# Side-chain replacements in a minibinder against dynactin subunit 6

The starting design is a 90-residue, four-helix minibinder that rests mainly through helices 2 and 3 against a helix and several loops of its target, dynactin subunit 6.

Target sequence: MGPKRSGASSASSAPLPPLSTDPTTVLSDAISFSGTYPITIGANTVLHPRCKLNSTEGPIVIGSNCIVSERTQLIAPDIDGLVLGDFVHVEVNCHIQAARIGDATSIEVGTRLGKGSCIGDNCTLSPLSVILDVDVLPAFTVVYGDNQRRMDTSATAVARNETMLAHIDCLKKLLLNKSEKYTR

Starting design: MLKKIIKKILKLIPGYLKGMNPYIIAELIMKAIKLLRSSESFPEMSEKDVIKKALENLKIFLEAYDGGIEEINENITEEDIDSMIDSLIK

The two are predicted to dock like this:
Amino acid sequence: MGPKRSGASSASSAPLPPLSTDPTTVLSDAISFSGTYPITIGANTVLHPRCKLNSTEGPIVIGSNCIVSERTQLIAPDIDGLVLGDFVHVEVNCHIQAARIGDATSIEVGTRLGKGSCIGDNCTLSPLSVILDVDVLPAFTVVYGDNQRRMDTSATAVARNETMLAHIDCLKKLLLNKSEKYTR
Amino acid sequence: MLKKIIKKILKLIPGYLKGMNPYIIAELIMKAIKLLRSSESFPEMSEKDVIKKALENLKIFLEAYDGGIEEINENITEEDIDSMIDSLIK
Repeated sequence: MGPKRSGASSASSAPLPPLSTDPTTVLSDAISFSGTYPITIGANTVLHPRCKLNSTEGPIVIGSNCIVSERTQLIAPDIDGLVLGDFVHVEVNCHIQAARIGDATSIEVGTRLGKGSCIGDNCTLSPLSVILDVDVLPAFTVVYGDNQRRMDTSATAVARNETMLAHIDCLKKLLLNKSEKYTR
Repeated sequence: MLKKIIKKILKLIPGYLKGMNPYIIAELIMKAIKLLRSSESFPEMSEKDVIKKALENLKIFLEAYDGGIEEINENITEEDIDSMIDSLIK
């Protein structure tokens, strides 16, 4: 009978969550998709090898023109899910349980975002930053040093977006796209 | 100007170009570019302090890439690196 036989297939290997991508999305090898809620990944976004996306508690939405780097874990914190905006860069080995990461925000190497935290647009979080559960960073926040915060008064969002597009173009030349592995 | 500083920082990284995976080199270049641009958020820091912070961040970044990138289908030359820097800094 259909339901129990589907369950038997599930017992031998976990089914992927519903995955929605764009033809321009690049998914590298060895990405782990787990959980049952939908995962949506926008156009031109690049996921590096060994990323882990966990939708067990809620959906994950990643916008367009994002980069999620190697070994980073994206974990939906609750039923409302995890939402990344556009032009978001999450560097290597981050642990993300945020509710939201705003447009053009850069999350640098090894950063940990606590459950339900909210990061505004155009933020920069220096390597190994730690943001506590349910904390909120307003737009244009720079986290540096020993968890110090200041406002970014420098570059416009447009300049950062152009840099991200150039970075993505570079990555598309260097990485092998394995998207069909996950969407069949 | 920015390109010269980027090259100075990268050359201070032990083993730059020698035996490094071209993908890692490209990511180091992009990281250096982004770090120098972010220094505008700290106008009170001296150039020496900015370079020191950049080198510390690049060390953390490089250490994070241990063992993960084996399916790169192109070799990157020094000319490709120069072109990449030019393209990324406009």

On binder helix 2, Y23 hydrogen-bonds to target H48, E27 and M30 meet target H167, and K31 forms salt bridges with target E91 and E108. On helix 3, I60 and F61 lie against target V109, while M84 and L88 of helix 4 reach the target helix.

All structures and outcomes here are computational predictions, with nothing measured in a laboratory. Each step modifies the parent, the best design up to that point. Residues belong to the binder unless identified as the target's.

## 1. D49E, I89L, K90S

The expectation is that D49E, I89L and K90S leave binding about unchanged. Position 49 lies in helix 3 and the other two end the chain. None holds a steady contact with the target before or after, and the parent is retained.

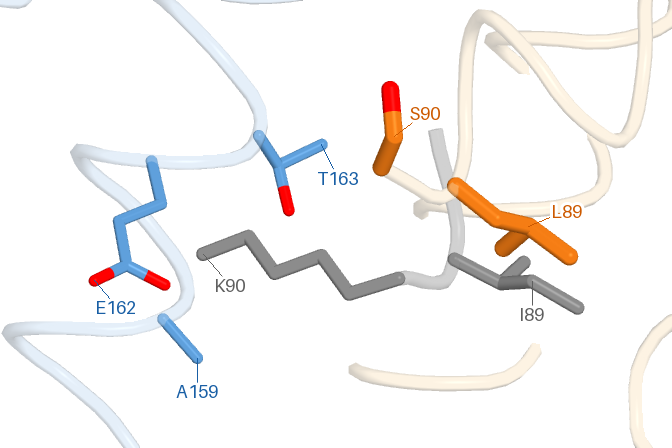
K90S and I89L near target A159, E162 and T163, with old side chains gray, new ones orange and target residues blue. Here and below, any dashes link polar atoms that lie close in one sampled model; the text goes by what most predictions agree on, which may be fewer bonds.

## 2. E71V, E74Q, L88N

With E71V, E74Q and L88N, the predicted interface is roughly as good as the parent's. Loop residue 71 gives up a salt bridge to target K178 and packing on target L176, but also sheds a like-charge approach to target D29. Q74 gains contact with target L174, while N88 only grazes the target helix. Gains and losses may cancel, and the parent stays.

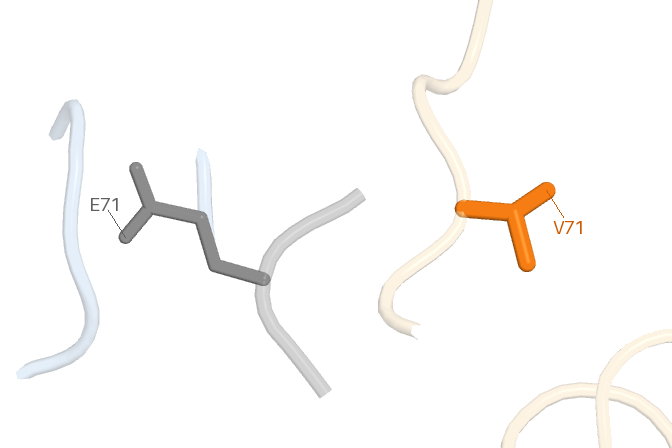
E71V, with the old binder superimposed on the new pose.

## 3. L12K, P22L

For L12K and P22L, modelled binding improves relative to the parent. Position 12 in helix 1 stays off the interface, whereas L22 newly brushes target L174. That small hydrophobic contact, or removing proline from helix 2, may help, although neither replacement is tested alone. Both are carried forward.

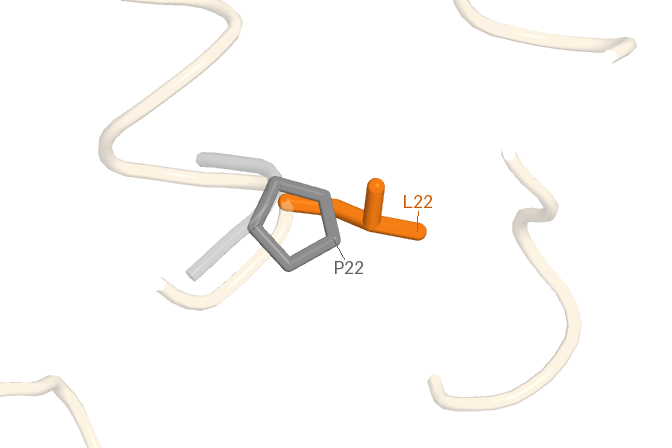
The P22L replacement in close-up.

## 4. E27Q, K31Y, I69F

Binding after E27Q, K31Y and I69F is predicted to be weaker. Y31 still touches target E91 but cannot reproduce lysine's salt bridges to target E91 and E108. Q27 trades a hydrogen bond to target H167 for packing on target L174, and Y23 loses target H48. In the loop, F69 keeps the contacts of isoleucine. Lost charge pairing is a plausible cause, even though K34 picks up a bridge to target E91. The set is discarded.

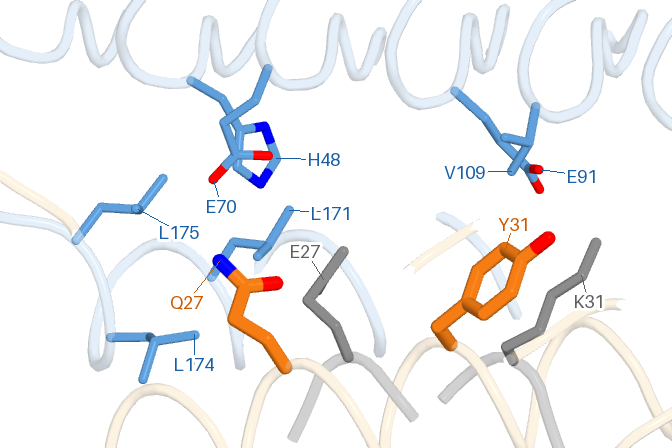
E27Q and K31Y among target residues including H48, E91, V109 and L174.

## 5. F42K, E70D

F42K and E70D together are expected to strengthen binding. The binder's E70 has no steady partner, but the shorter D70 forms a salt bridge with target R50. Loop position 42 loses a faint contact with target R150. The pose also shifts: Y23 gains packing on target P49 while losing its hydrogen bond to target H48, and E27 moves its hydrogen bond from target H167 to target S69. The new bridge may explain the gain, but it cannot be separated from this rearrangement. Both replacements enter the parent.

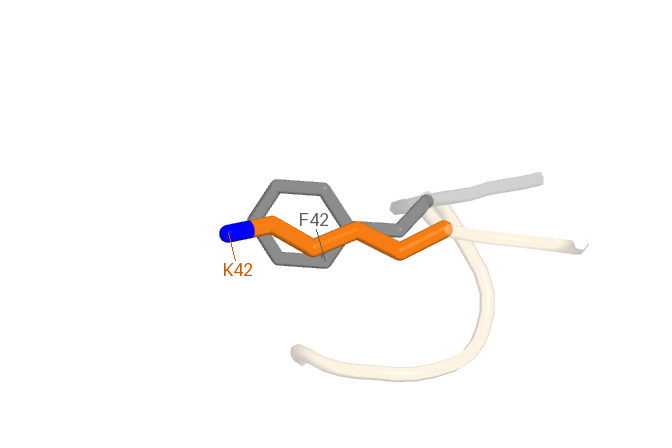
F42K, with the old binder overlaid on the new pose.

## 6. I24E, A32L, F61R

The computed interface with I24E, A32L and F61R is worse than the parent's. R61 pairs with target E91 and E108, but gives up the phenyl ring's packing on target V92 and V109. In helix 2, E24 bridges to target R71 while approaching the like charge of target E70, and L32 stays clear of the target. The added salt bridges apparently fail to offset lost hydrophobic contact and new repulsion. The parent is kept.

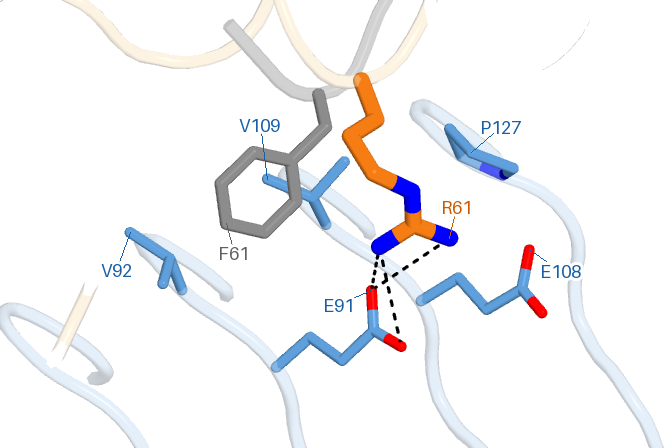
F61R with target E91, V92, E108, V109 and P127.

## 7. Y23Q, Y65N, S87V

With Y23Q, Y65N and S87V, predicted binding deteriorates sharply. Y23 lies against target H48, P49, E70 and L175 and hydrogen-bonds to that glutamate, whereas Q23 retains only target H48 and L175. Loop residue N65 still meets target V92 and adds a backbone hydrogen bond to target R71. Position 87 in helix 4 remains marginal. Losing the ring at 23 seems the likeliest cause, and nothing is carried forward.

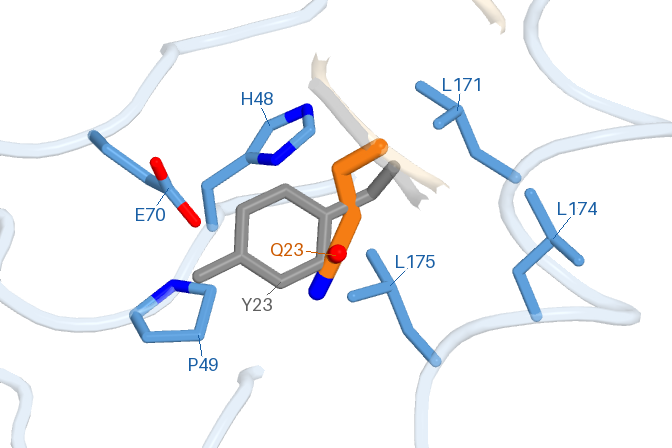
Y23Q beside target residues including H48, P49, E70 and L175.

## 8. G19K, E40M, V50I

After G19K, E40M and V50I, modelled binding is stronger. These positions lie in a loop, helix 2 and helix 3, respectively, and none engages the target steadily in either form. The contacts do not explain the gain. All three join the parent.

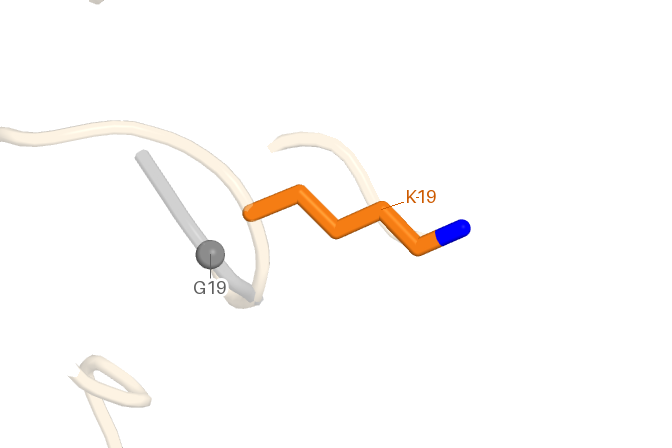
The G19K replacement in close-up.

## 9. Y23F, R37L

The prediction is that Y23F and R37L greatly weaken binding. F23 preserves much of the ring's packing, but without a hydroxyl it loses the hydrogen bonds that the parent's Y23 makes to target R50 and E70. New bonds from N21 and the G68 backbone to those partners seem insufficient. L37, further along helix 2, loses only a glancing contact with target T163, which points to the hydroxyl as the larger loss without isolating it. The parent stands.

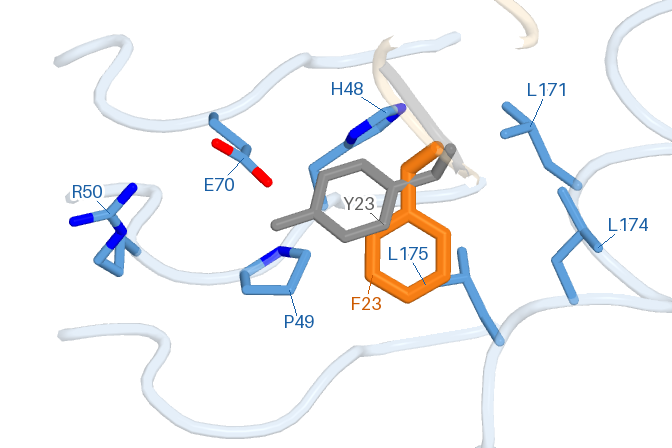
Y23F with target residues including H48, P49, R50 and E70.

## 10. I5L, S41E, K52E

I5L, S41E and K52E give a predicted interface better than the parent's. The positions, in helices 1, 2 and 3, have no lasting target contact before or after. An effect on helix stability or overall charge is conceivable, but the contacts offer no explanation. All three are adopted.

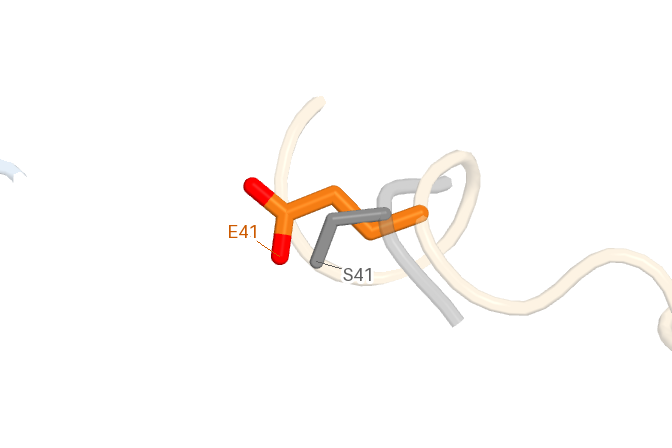
The S41E replacement in close-up.

## 11. E27N, M30H, R37A

For E27N, M30H and R37A, all in helix 2, computed binding falls far below the parent's. N27 exchanges the hydrogen bond to target S69 for bonds to target H48 and H167. H30 keeps methionine's packing partners and also bonds to target H167, while A37 no longer reaches target T163. Meanwhile Y23 loses its bond to target R50, and I24 leaves target E70. The new polar contacts may come at the cost of seating the start of the helix. The set is dropped.

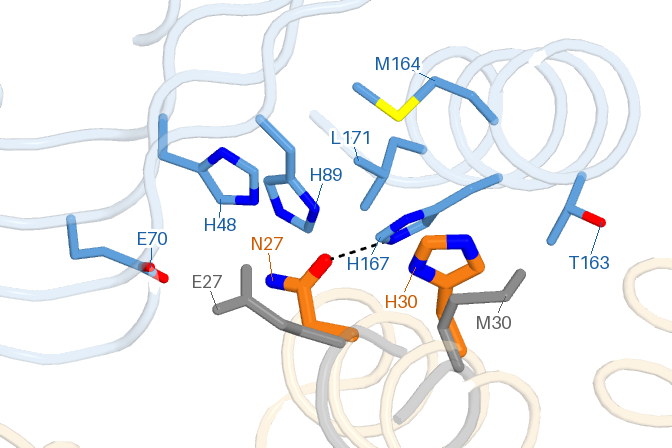
E27N and M30H near target residues including H48, T163 and H167.

## 12. E41N, K42F, N57E

Binding after E41N, K42F and N57E is predicted to be about the same. None of these positions, spanning the end of helix 2 to helix 3, holds a steady target contact in either design, though K31 loses its packing on target E91. The result suggests that neither E41 nor K42 is essential by now. The parent is unchanged.

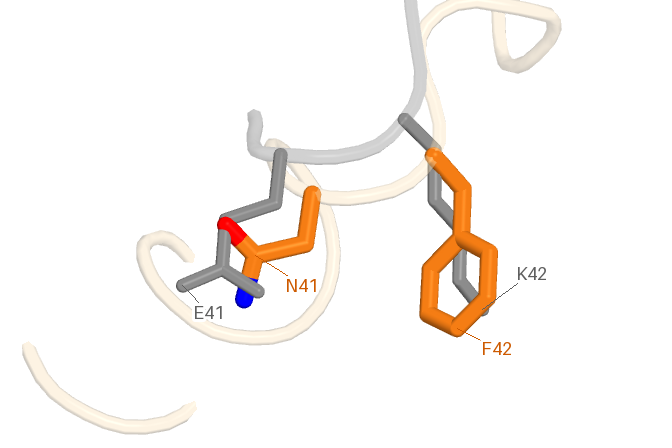
The E41N and K42F replacements in close-up.

## 13. A26Q, L88M

A26Q and L88M are expected to weaken binding severely. In helix 2, the small A26 lightly touches target H167, C170, L171 and L174. Q26 bonds to target H167 and presses on target L171, but Y23 loses its hydrogen bonds and I24 its packing on target E70. M88 keeps target C170 but loses target H167. A larger, polar residue at 26 may unseat helix 2, with position 88 possibly adding to the loss. Neither is kept.

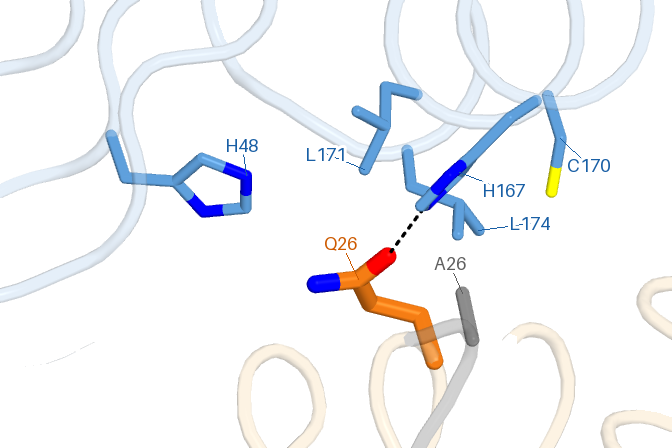
A26Q with target H48, H167, C170, L171 and L174.

## 14. M30G, L62G, A64S

With M30G, L62G and A64S, the modelled interface is far worse than the parent's. G30 abandons packing on target T163 and H167, while S64 still meets target V109 and position 62 stays off the interface. Y23 also loses its bond to target R50, and M84 leaves target L174. Beyond the missing methionine contact, glycines could destabilize helices 2 and 3. The parent is retained.

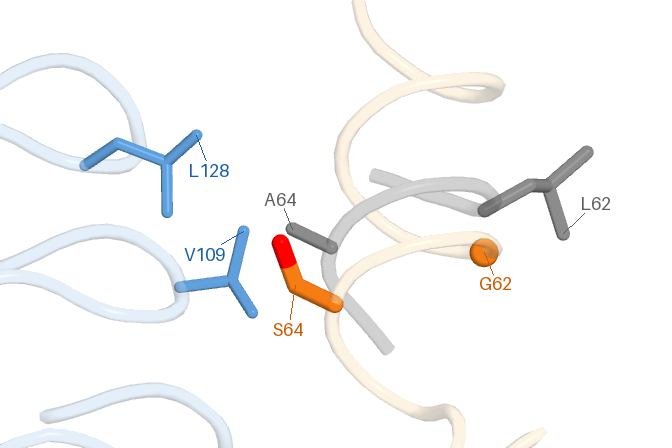
A64S and L62G with target V109 and L128.

## 15. A26S, F61K, G67Y

For A26S, F61K and G67Y, predicted binding deteriorates greatly. K61 keeps contact with target V109 and bridges to target E91, while loop residue 67 loses its light contact with target E70 and R71. S26, like Q26, bonds to target H167, and again Y23 loses its hydrogen bonds and I24 its packing. Because serine is small, polarity at 26 fits both results better than bulk alone, although the accompanying replacements leave this uncertain. The set is not adopted.

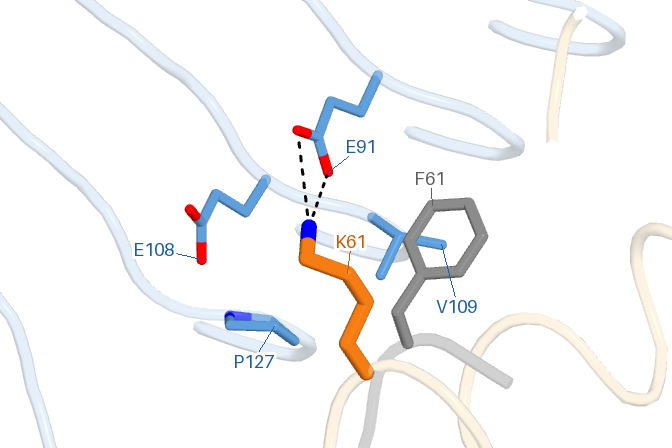
F61K with target E91, E108, V109 and P127.

## The final design and what the target favors

The best design is the one from step 10, which carries I5L, L12K, G19K, P22L, E40M, S41E, F42K, V50I, K52E and E70D. Its interface is modelled with confidence, and its predicted binding is far better than that of the starting design.

Final design: MLKKLIKKILKKIPGYLKKMNLYIIAELIMKAIKLLRSSMEKPEMSEKDIIEKALENLKIFLEAYDGGIDEINENITEEDIDSMIDSLIK

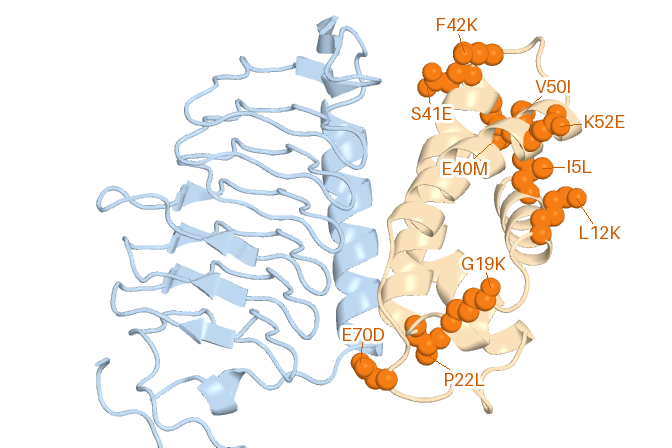
The final complex, with the target pale blue, the binder pale orange and side chains that differ from the start as orange spheres.

The predictions favor an interface built around helix 2, although each preference is inferred from grouped replacements. The clearest is tyrosine at 23, with its ring against target H48, P49 and L175 and its hydroxyl available to target R50 and E70. Facing the target helix, they favor a small nonpolar residue at 26, methionine at 30 and hydrophobic support from L22, M84 and L88. On helix 3, I60, F61 and A64 cover target P127 and V109, with phenylalanine preferred to a positive charge at 61.

The favored polar arrangement pairs K31 with target E91 and E108, D70 with target R50 and D66 with target R71, while E27 hydrogen-bonds to target S69. The predictions argue against removing the hydroxyl at 23 or the charge at 31, placing polar residues at 26, and putting glycine within the helices. An added hydrogen bond or salt bridge appears to be a poor trade when it costs existing packing or disturbs Y23.